# Side-chain replacements in a minibinder against a coral cell adhesion molecule-like protein

The target is the opioid-binding protein/cell adhesion molecule-like protein of Orbicella faveolata.

Target sequence: MLLCKLWWFLAVSGVSVRALKLTAAEDKVSVNVRQNASLHWTFHINKGETYRILWATSTVDASGTPRMKDVLFSKTEKQATATPSSKMPPRYARRVKILPPATLFIQRVDLSDEGFYICEITTAFRAIRKAINLTVIDPPRIITQLPIELTWNEGDSKELTCSTDG

Starting binder sequence: SLADLKFEAFLEEIVMTLIEAGENGGDLQAVARYYRGRAKEKLKKGKITDSQLFHVKALLEYVIKEIRKALQ

A model of the two together, with the target as the first chain:
Amino acid sequence: MLLCKLWWFLAVSGVSVRALKLTAAEDKVSVNVRQNASLHWTFHINKGETYRILWATSTVDASGTPRMKDVLFSKTEKQATATPSSKMPPRYARRVKILPPATLFIQRVDLSDEGFYICEITTAFRAIRKAINLTVIDPPRIITQLPIELTWNEGDSKELTCSTDG
Amino acid sequence: SLADLKFEAFLEEIVMTLIEAGENGGDLQAVARYYRGRAKEKLKKGKITDSQLFHVKALLEYVIKEIRKALQ
Repeated sequence: MLLCKLWWFLAVSGVSVRALKLTAAEDKVSVNVRQNASLHWTFHINKGETYRILWATSTVDASGTPRMKDVLFSKTEKQATATPSSKMPPRYARRVKILPPATLFIQRVDLSDEGFYICEITTAFRAIRKAINLTVIDPPRIITQLPIELTWNEGDSKELTCSTDG
Repeated sequence: SLADLKFEAFLEEIVMTLIEAGENGGDLQAVARYYRGRAKEKLKKGKITDSQLFHVKALLEYVIKEIRKALQ
């Protein structure tokens, strides 16, 4: 009994020390509507480990903890490239790719793409996830005022007006 | 959380049961099939996530591999 618990502890500790790593390049990414977004992660996994990487949309609970929502892609150690999820929301179809090593690339972003995205790696010993918050900006357009042409005669008065549309 | 503590306890049970089976000449693959079945049932009941199911499967493979190495 004590020996079994010691074995479990050593196995878990060894993996933690040599360690699975996952890093988001930035916590936040901002892009304008119709631009492309690149959500960059990097990782290290010890050679020969069984693993799975997921890329997903996420929500954030009241405690600030990311919770997985819709899986977009997955990859295991047996696959050369990431595979699209069969449950990927249709709005992402043909607009999203995984670029090596672990970049989620979103083409022509829309306001509905705004939110949290996670990369999650699961091994025999642990799961680790990192979130990136994508903000999509739809900037207001500036309306150019029309030129004002002025004519007046001697003895007349005219009021000049300018208008803007916001 | 309580769910996290229960999941950790489940993983500990898996490791201990596999090691005991290995020491006693038991069928390690039968133990693995049993725990895969239990984990799938927990997923259906919403008690664990799909990621936690993958974790269980990966743990089963690793522990069995290490037990077989130790018995050589």

All structures and binding outcomes here are computed predictions, not laboratory measurements.

(1) F54L+H55V scores far below the starting design, which serves as the reference. On binder helix 3, Phe54 lies against target Tyr51, Arg52 and Thr122, while His55 meets target Thr122 and Ala124 through Arg126 and hydrogen-bonds to the Ala124 backbone. The mutant has no reliable placement on the target. Its aliphatic side chains lack both the flat rings and the hydrogen-bonding group, and either loss could matter.

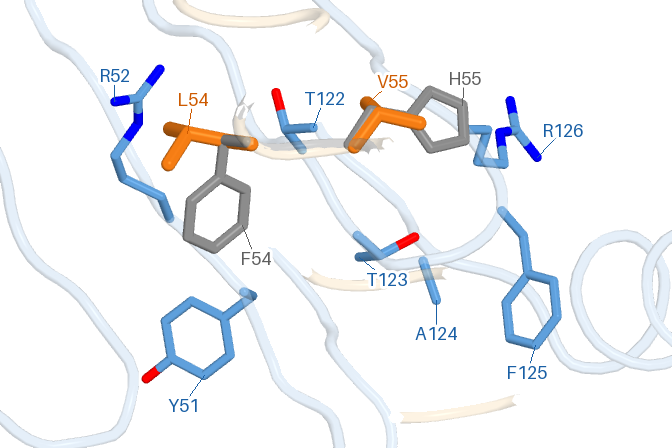
F54L+H55V overlaid on the reference pose near target Tyr51, Arg52 and Ala124, with old side chains gray, new ones orange and target residues blue. Each close-up shows one of several predicted models, with close polar atoms joined by dashes; the discussion ignores those that don't recur across predictions.

(2) L11K+E20F ranks lower than the reference. Neither Leu11 nor Glu20, on binder helix 1, touches the target consistently, and the mutant's binding mode is uncertain, so the contacts do not explain the decline.

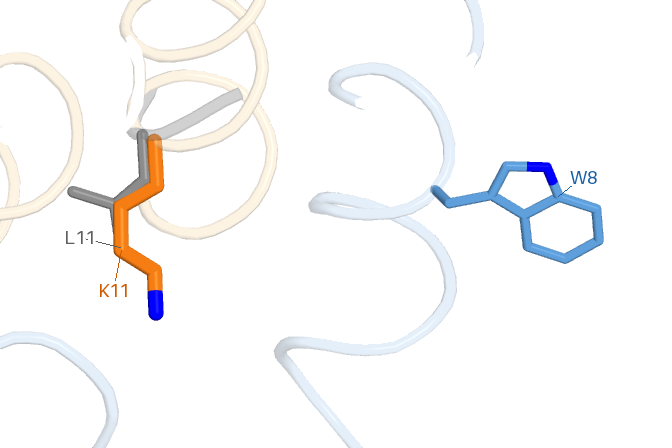
L11K with target Trp8.

(3) The calculation strongly disfavors F54E+H55L+I67Y. On binder helix 3, Ile67 has no stable target contact, whereas Phe54 and His55 both rest on target Thr122. No dependable complex emerges. Plausibly, glutamate is a poor substitute for a packed aromatic ring, and leucine cannot supply the hydrogen bond to the target's Ala124 backbone.

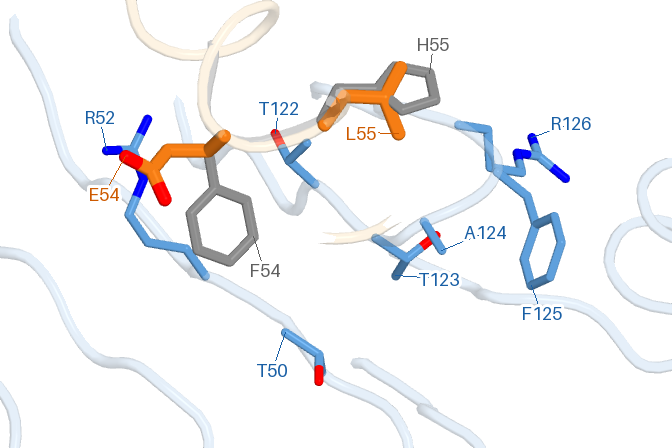
F54E+H55L overlaid on the reference pose, with target Arg52, Thr122 and Ala124.

(4) S51T+E61K scores far above the reference and takes its place. On binder helix 3, Thr51 keeps serine's hydrogen bond to target Glu120 and adds packing against Glu120 and Thr122, as its extra methyl group would allow. Binder Lys61 gives up glutamate's hydrogen bond to target Thr50 and sits near target Lys78, a pairing of like charges with no obvious benefit. Binder Val15 also gains contact with target Phe9. The added packing may explain the gain, but neither replacement is tested alone.

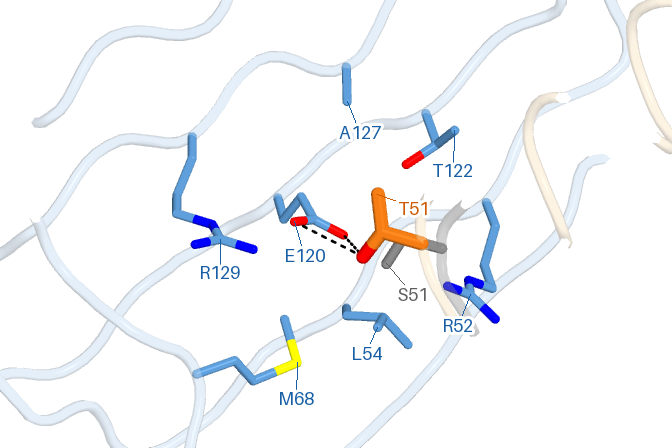
S51T with target Arg52, Glu120 and Thr122.

(5) D50K+L59I ranks far lower than the new reference. On binder helix 3, Asp50 forms a salt bridge with target Arg52, and Leu59 leans on target Phe9. The mutant cannot be placed with confidence. Lysine would turn the attraction to arginine into repulsion, a likely cause, although isoleucine's different branching may also fit poorly.

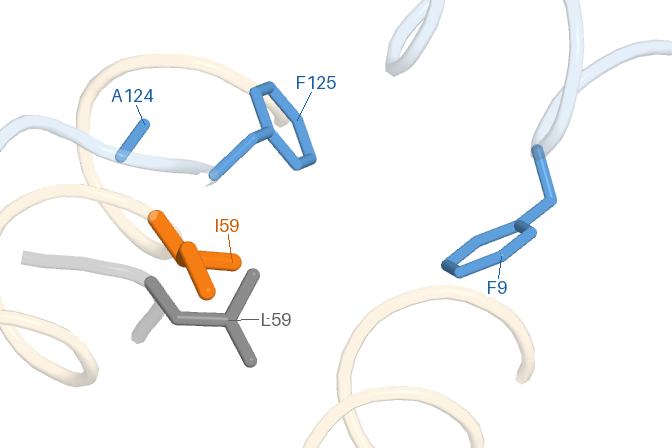
L59I with target Phe9, Ala124 and Phe125.

(6) V15T+H55E is strongly disfavored by the calculation. In the reference, binder Val15 on helix 1 touches target Phe9, and binder His55 bonds to the target's Ala124 backbone; the mutant's contacts are unresolved. Threonine adds polarity at a hydrophobic contact, and charged glutamate cannot donate a hydrogen bond to a backbone carbonyl, which may be the greater problem.

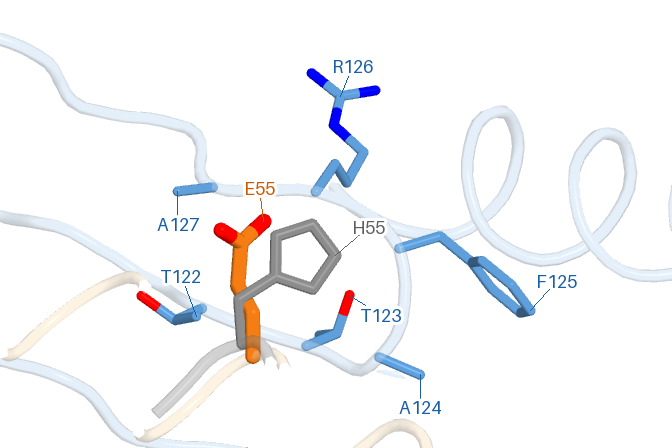
H55E with target Thr122 through Ala127.

(7) E23L+T51L scores far below the reference. Binder Glu23 on helix 1 originally rests against target Leu2, and binder Thr51 bonds to target Glu120. The mutant yields no trustworthy arrangement. Leucine at position 51 removes the bonding hydroxyl and adds bulk beside the target strand, which could account for the loss.

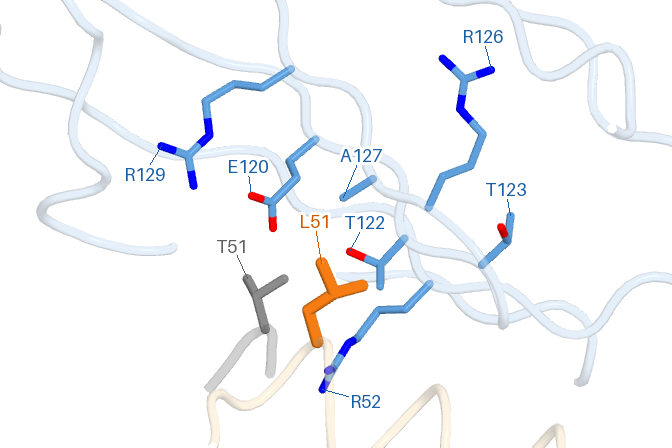
T51L with target Arg52, Glu120 and Thr122.

(8) I19V+D50N+F54Y ranks far lower than the reference. Valine shortens a helix 1 side chain that reaches target Leu2, asparagine removes the charge paired with target Arg52, and tyrosine adds a hydroxyl to the ring lying on target Tyr51, Arg52 and Thr122. Though each change is conservative, together they leave no well-defined complex, and their effects cannot be separated.

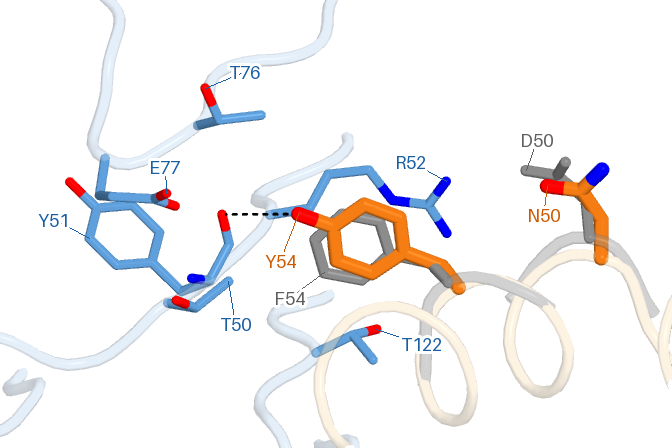
D50N+F54Y with target Tyr51, Arg52 and Thr122.

(9) The calculation heavily disfavors F54S+A58T+A70S. On binder helix 3, Ala58 fits against target Thr50 and Ala124, while Ala70 only grazes target Lys5. With the mutant's position uncertain, loss of the binder's Phe54 ring is a reasonable explanation, perhaps compounded by a larger residue at position 58.

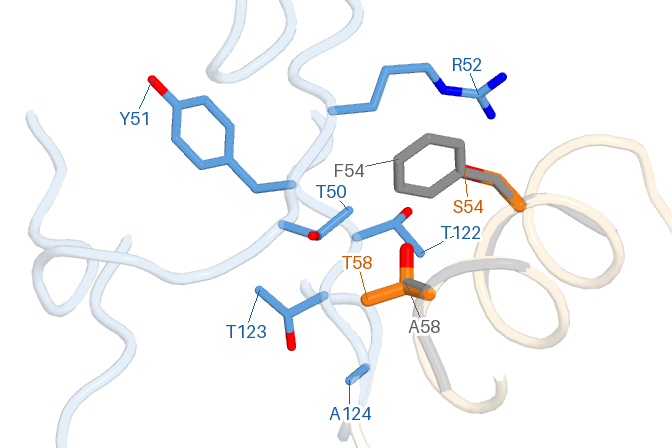
F54S+A58T overlaid on the reference pose, with target Thr50, Tyr51, Arg52 and Ala124.

(10) F54Y+A58R scores far below the reference. The binder keeps a ring at position 54, but a long, charged arginine replaces the methyl group facing target Thr50 and Ala124. No reliable binding mode is found. Crowding is plausible, although Tyr54, shared with mutant 8, may itself be unsuitable.

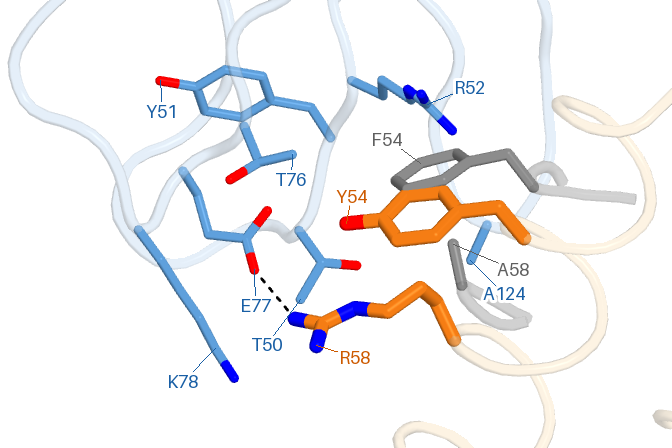
F54Y+A58R with target Thr50, Tyr51, Arg52 and Ala124.

(11) L53A+H55Q ranks far higher and becomes the reference, retaining S51T+E61K. On binder helix 3, position 53 has no persistent target contact before or after. Gln55 packs less widely than histidine, against target Ala124 alone, but hydrogen-bonds to the backbone of both Ala124 and Phe125. Binder Leu59 gains contact with target Ala124 as binder Tyr62 loses it. A flexible, neutral amide appears to suit this loop backbone, though Ala53, a good helix former, may contribute.

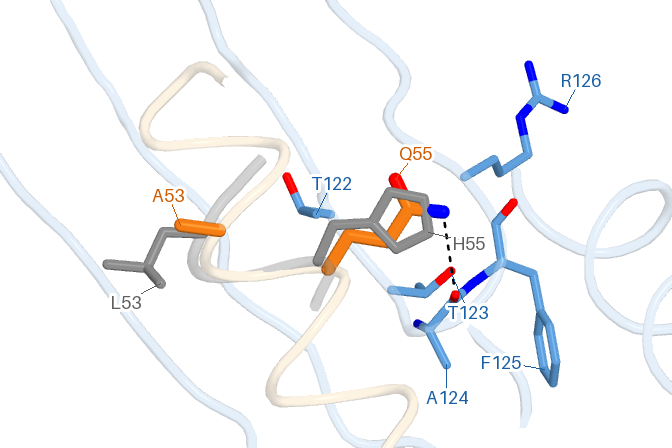
L53A+H55Q with target Thr122 through Arg126.

(12) A58T+E66P is strongly disfavored relative to the new reference. On binder helix 3, Thr58 keeps alanine's contacts with target Thr50 and Ala124 and adds Thr123, while Pro66 loses glutamate's contact with target Trp8. Binder Leu59 and Tyr62 gain loop contacts, but binder Met16 leaves target Leu6. Proline lacks a backbone NH and may distort the helix, so the decline cannot be assigned to threonine alone.

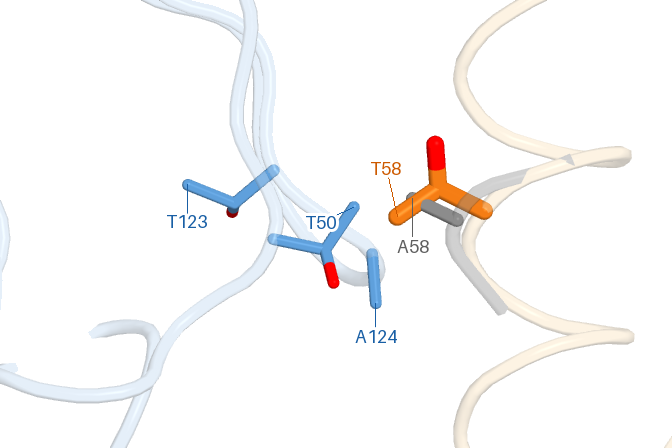
A58T with target Thr50, Thr123 and Ala124.

(13) V15T+Y34D+Y62E scores above the reference and is carried forward in its place. On binder helix 3, Tyr62 lies against target Phe9, Val12 and Phe125; Glu62 instead meets target Thr50 and Ala124, hydrogen-bonding to the side chain and backbone of Thr50. Binder Lys65 gains a bond to the target's Gly48 backbone, while binder Gln55 loses its bond to target Phe125. These new polar contacts may outweigh the lost aromatic packing. Binder position 34, on helix 2, still makes no steady contact. Binder Thr15 stays on target Phe9, suggesting that H55E is the main liability in mutant 6.

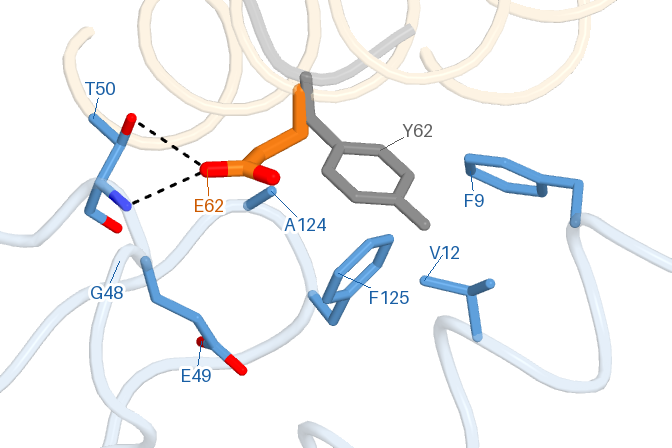
Y62E with target Phe9, Val12, Thr50 and Phe125.

(14) E23M+Q55K ranks far lower than this reference. Binder Lys55 touches target Ala124 and Phe125 but lacks glutamine's backbone hydrogen bond. Binder Met23 trades glutamate's bond to the target's Leu2 backbone, and its contact with Lys5, for packing against target Trp8. Binder Ile19 likewise moves from target Leu2 to Trp8. New contacts, including a salt bridge from binder Glu20 to target Lys5, apparently do not offset the lost hydrogen bonds and the departure of binder Val63 from target Phe9.

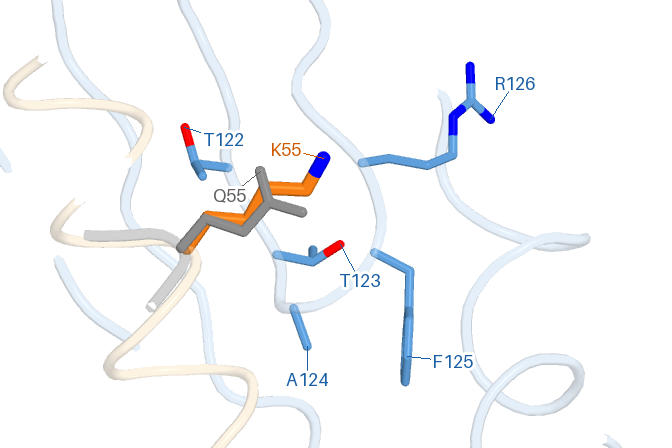
Q55K with target Thr122 through Arg126.

(15) F54N+A58I scores far below the reference. Binder Asn54 reaches only target Arg52, losing the ring's contacts with Tyr51 and Thr122. The larger binder Ile58 spreads onto those residues and target Thr123, while helix 1 loses contacts with target Leu2 and Phe9. Moving bulk from position 54 to 58 may shift how the whole binder sits.

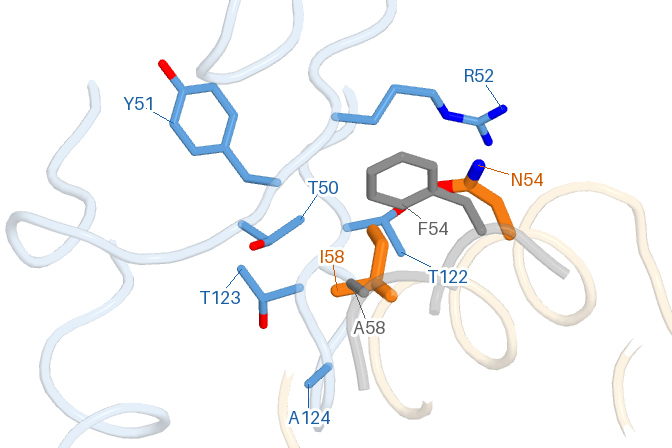
F54N+A58I with target Thr50, Tyr51, Arg52 and Thr122.

(16) The calculation strongly disfavors E23R+D50G. Binder Arg23 touches target Leu2 without glutamate's backbone hydrogen bond, and binder Gly50 merely brushes target Arg52, with no salt bridge. Binder Glu66 gains target Phe9 as binder Thr15 loses it, and binder Glu62 no longer packs against target Thr50. Losing both carboxylate interactions probably matters, and glycine may also loosen helix 3.

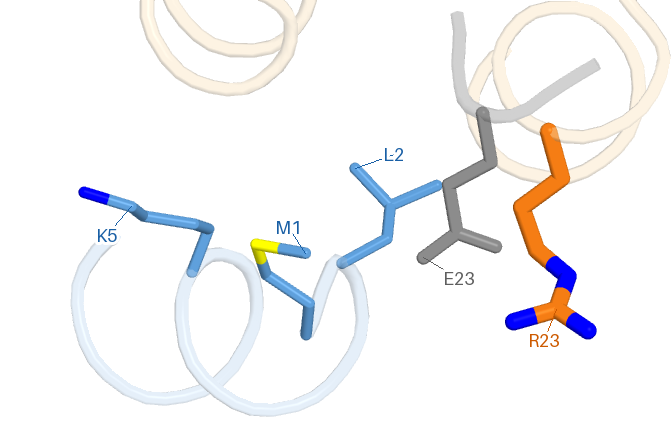
E23R with target Met1, Leu2 and Lys5.

The best design overall is mutant 13, which carries V15T+Y34D+S51T+L53A+H55Q+E61K+Y62E. It ranks far higher than the starting design, and its interface is predicted with confidence.

Final binder sequence: SLADLKFEAFLEEITMTLIEAGENGGDLQAVARDYRGRAKEKLKKGKITDTQAFQVKALLKEVIKEIRKALQ

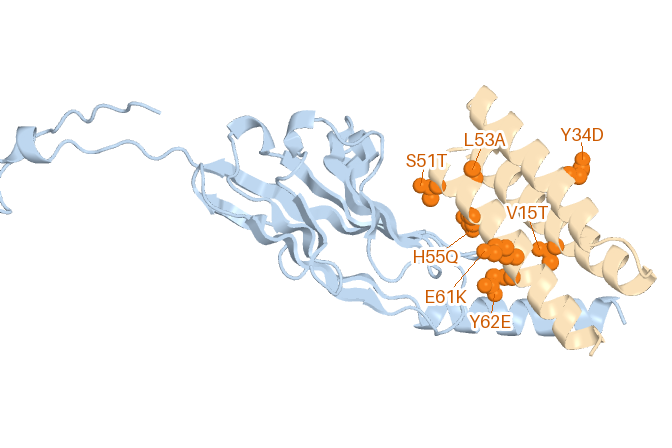
The final complex, with the target pale blue, the binder pale orange and side chains that differ from the start as orange spheres.

Because every mutant combines replacements, preferences at single positions are inferences. The predictions favor an interface carried by binder helix 3: an acidic Asp50 opposite target Arg52, a small hydroxyl-bearing Thr51 at target Glu120, and a Phe54 ring across target Tyr51, Arg52 and Thr122. At the target loops, they favor a neutral Gln55 bonding to the target's Ala124 backbone, a compact Ala58, and a Glu62 accepting hydrogen bonds from target Thr50. The binder's Thr15, Met16, Ile19, Leu59 and Val63 cover the hydrophobic face formed by target Leu2, Leu6 and Phe9, with binder Glu23 bonding to the Leu2 backbone.

The predictions disfavor binders that remove the acid at position 23 or 50, replace Phe54 even with tyrosine, put leucine at 51, place aliphatic or charged side chains at 55, enlarge Ala58, or introduce proline into helix 3.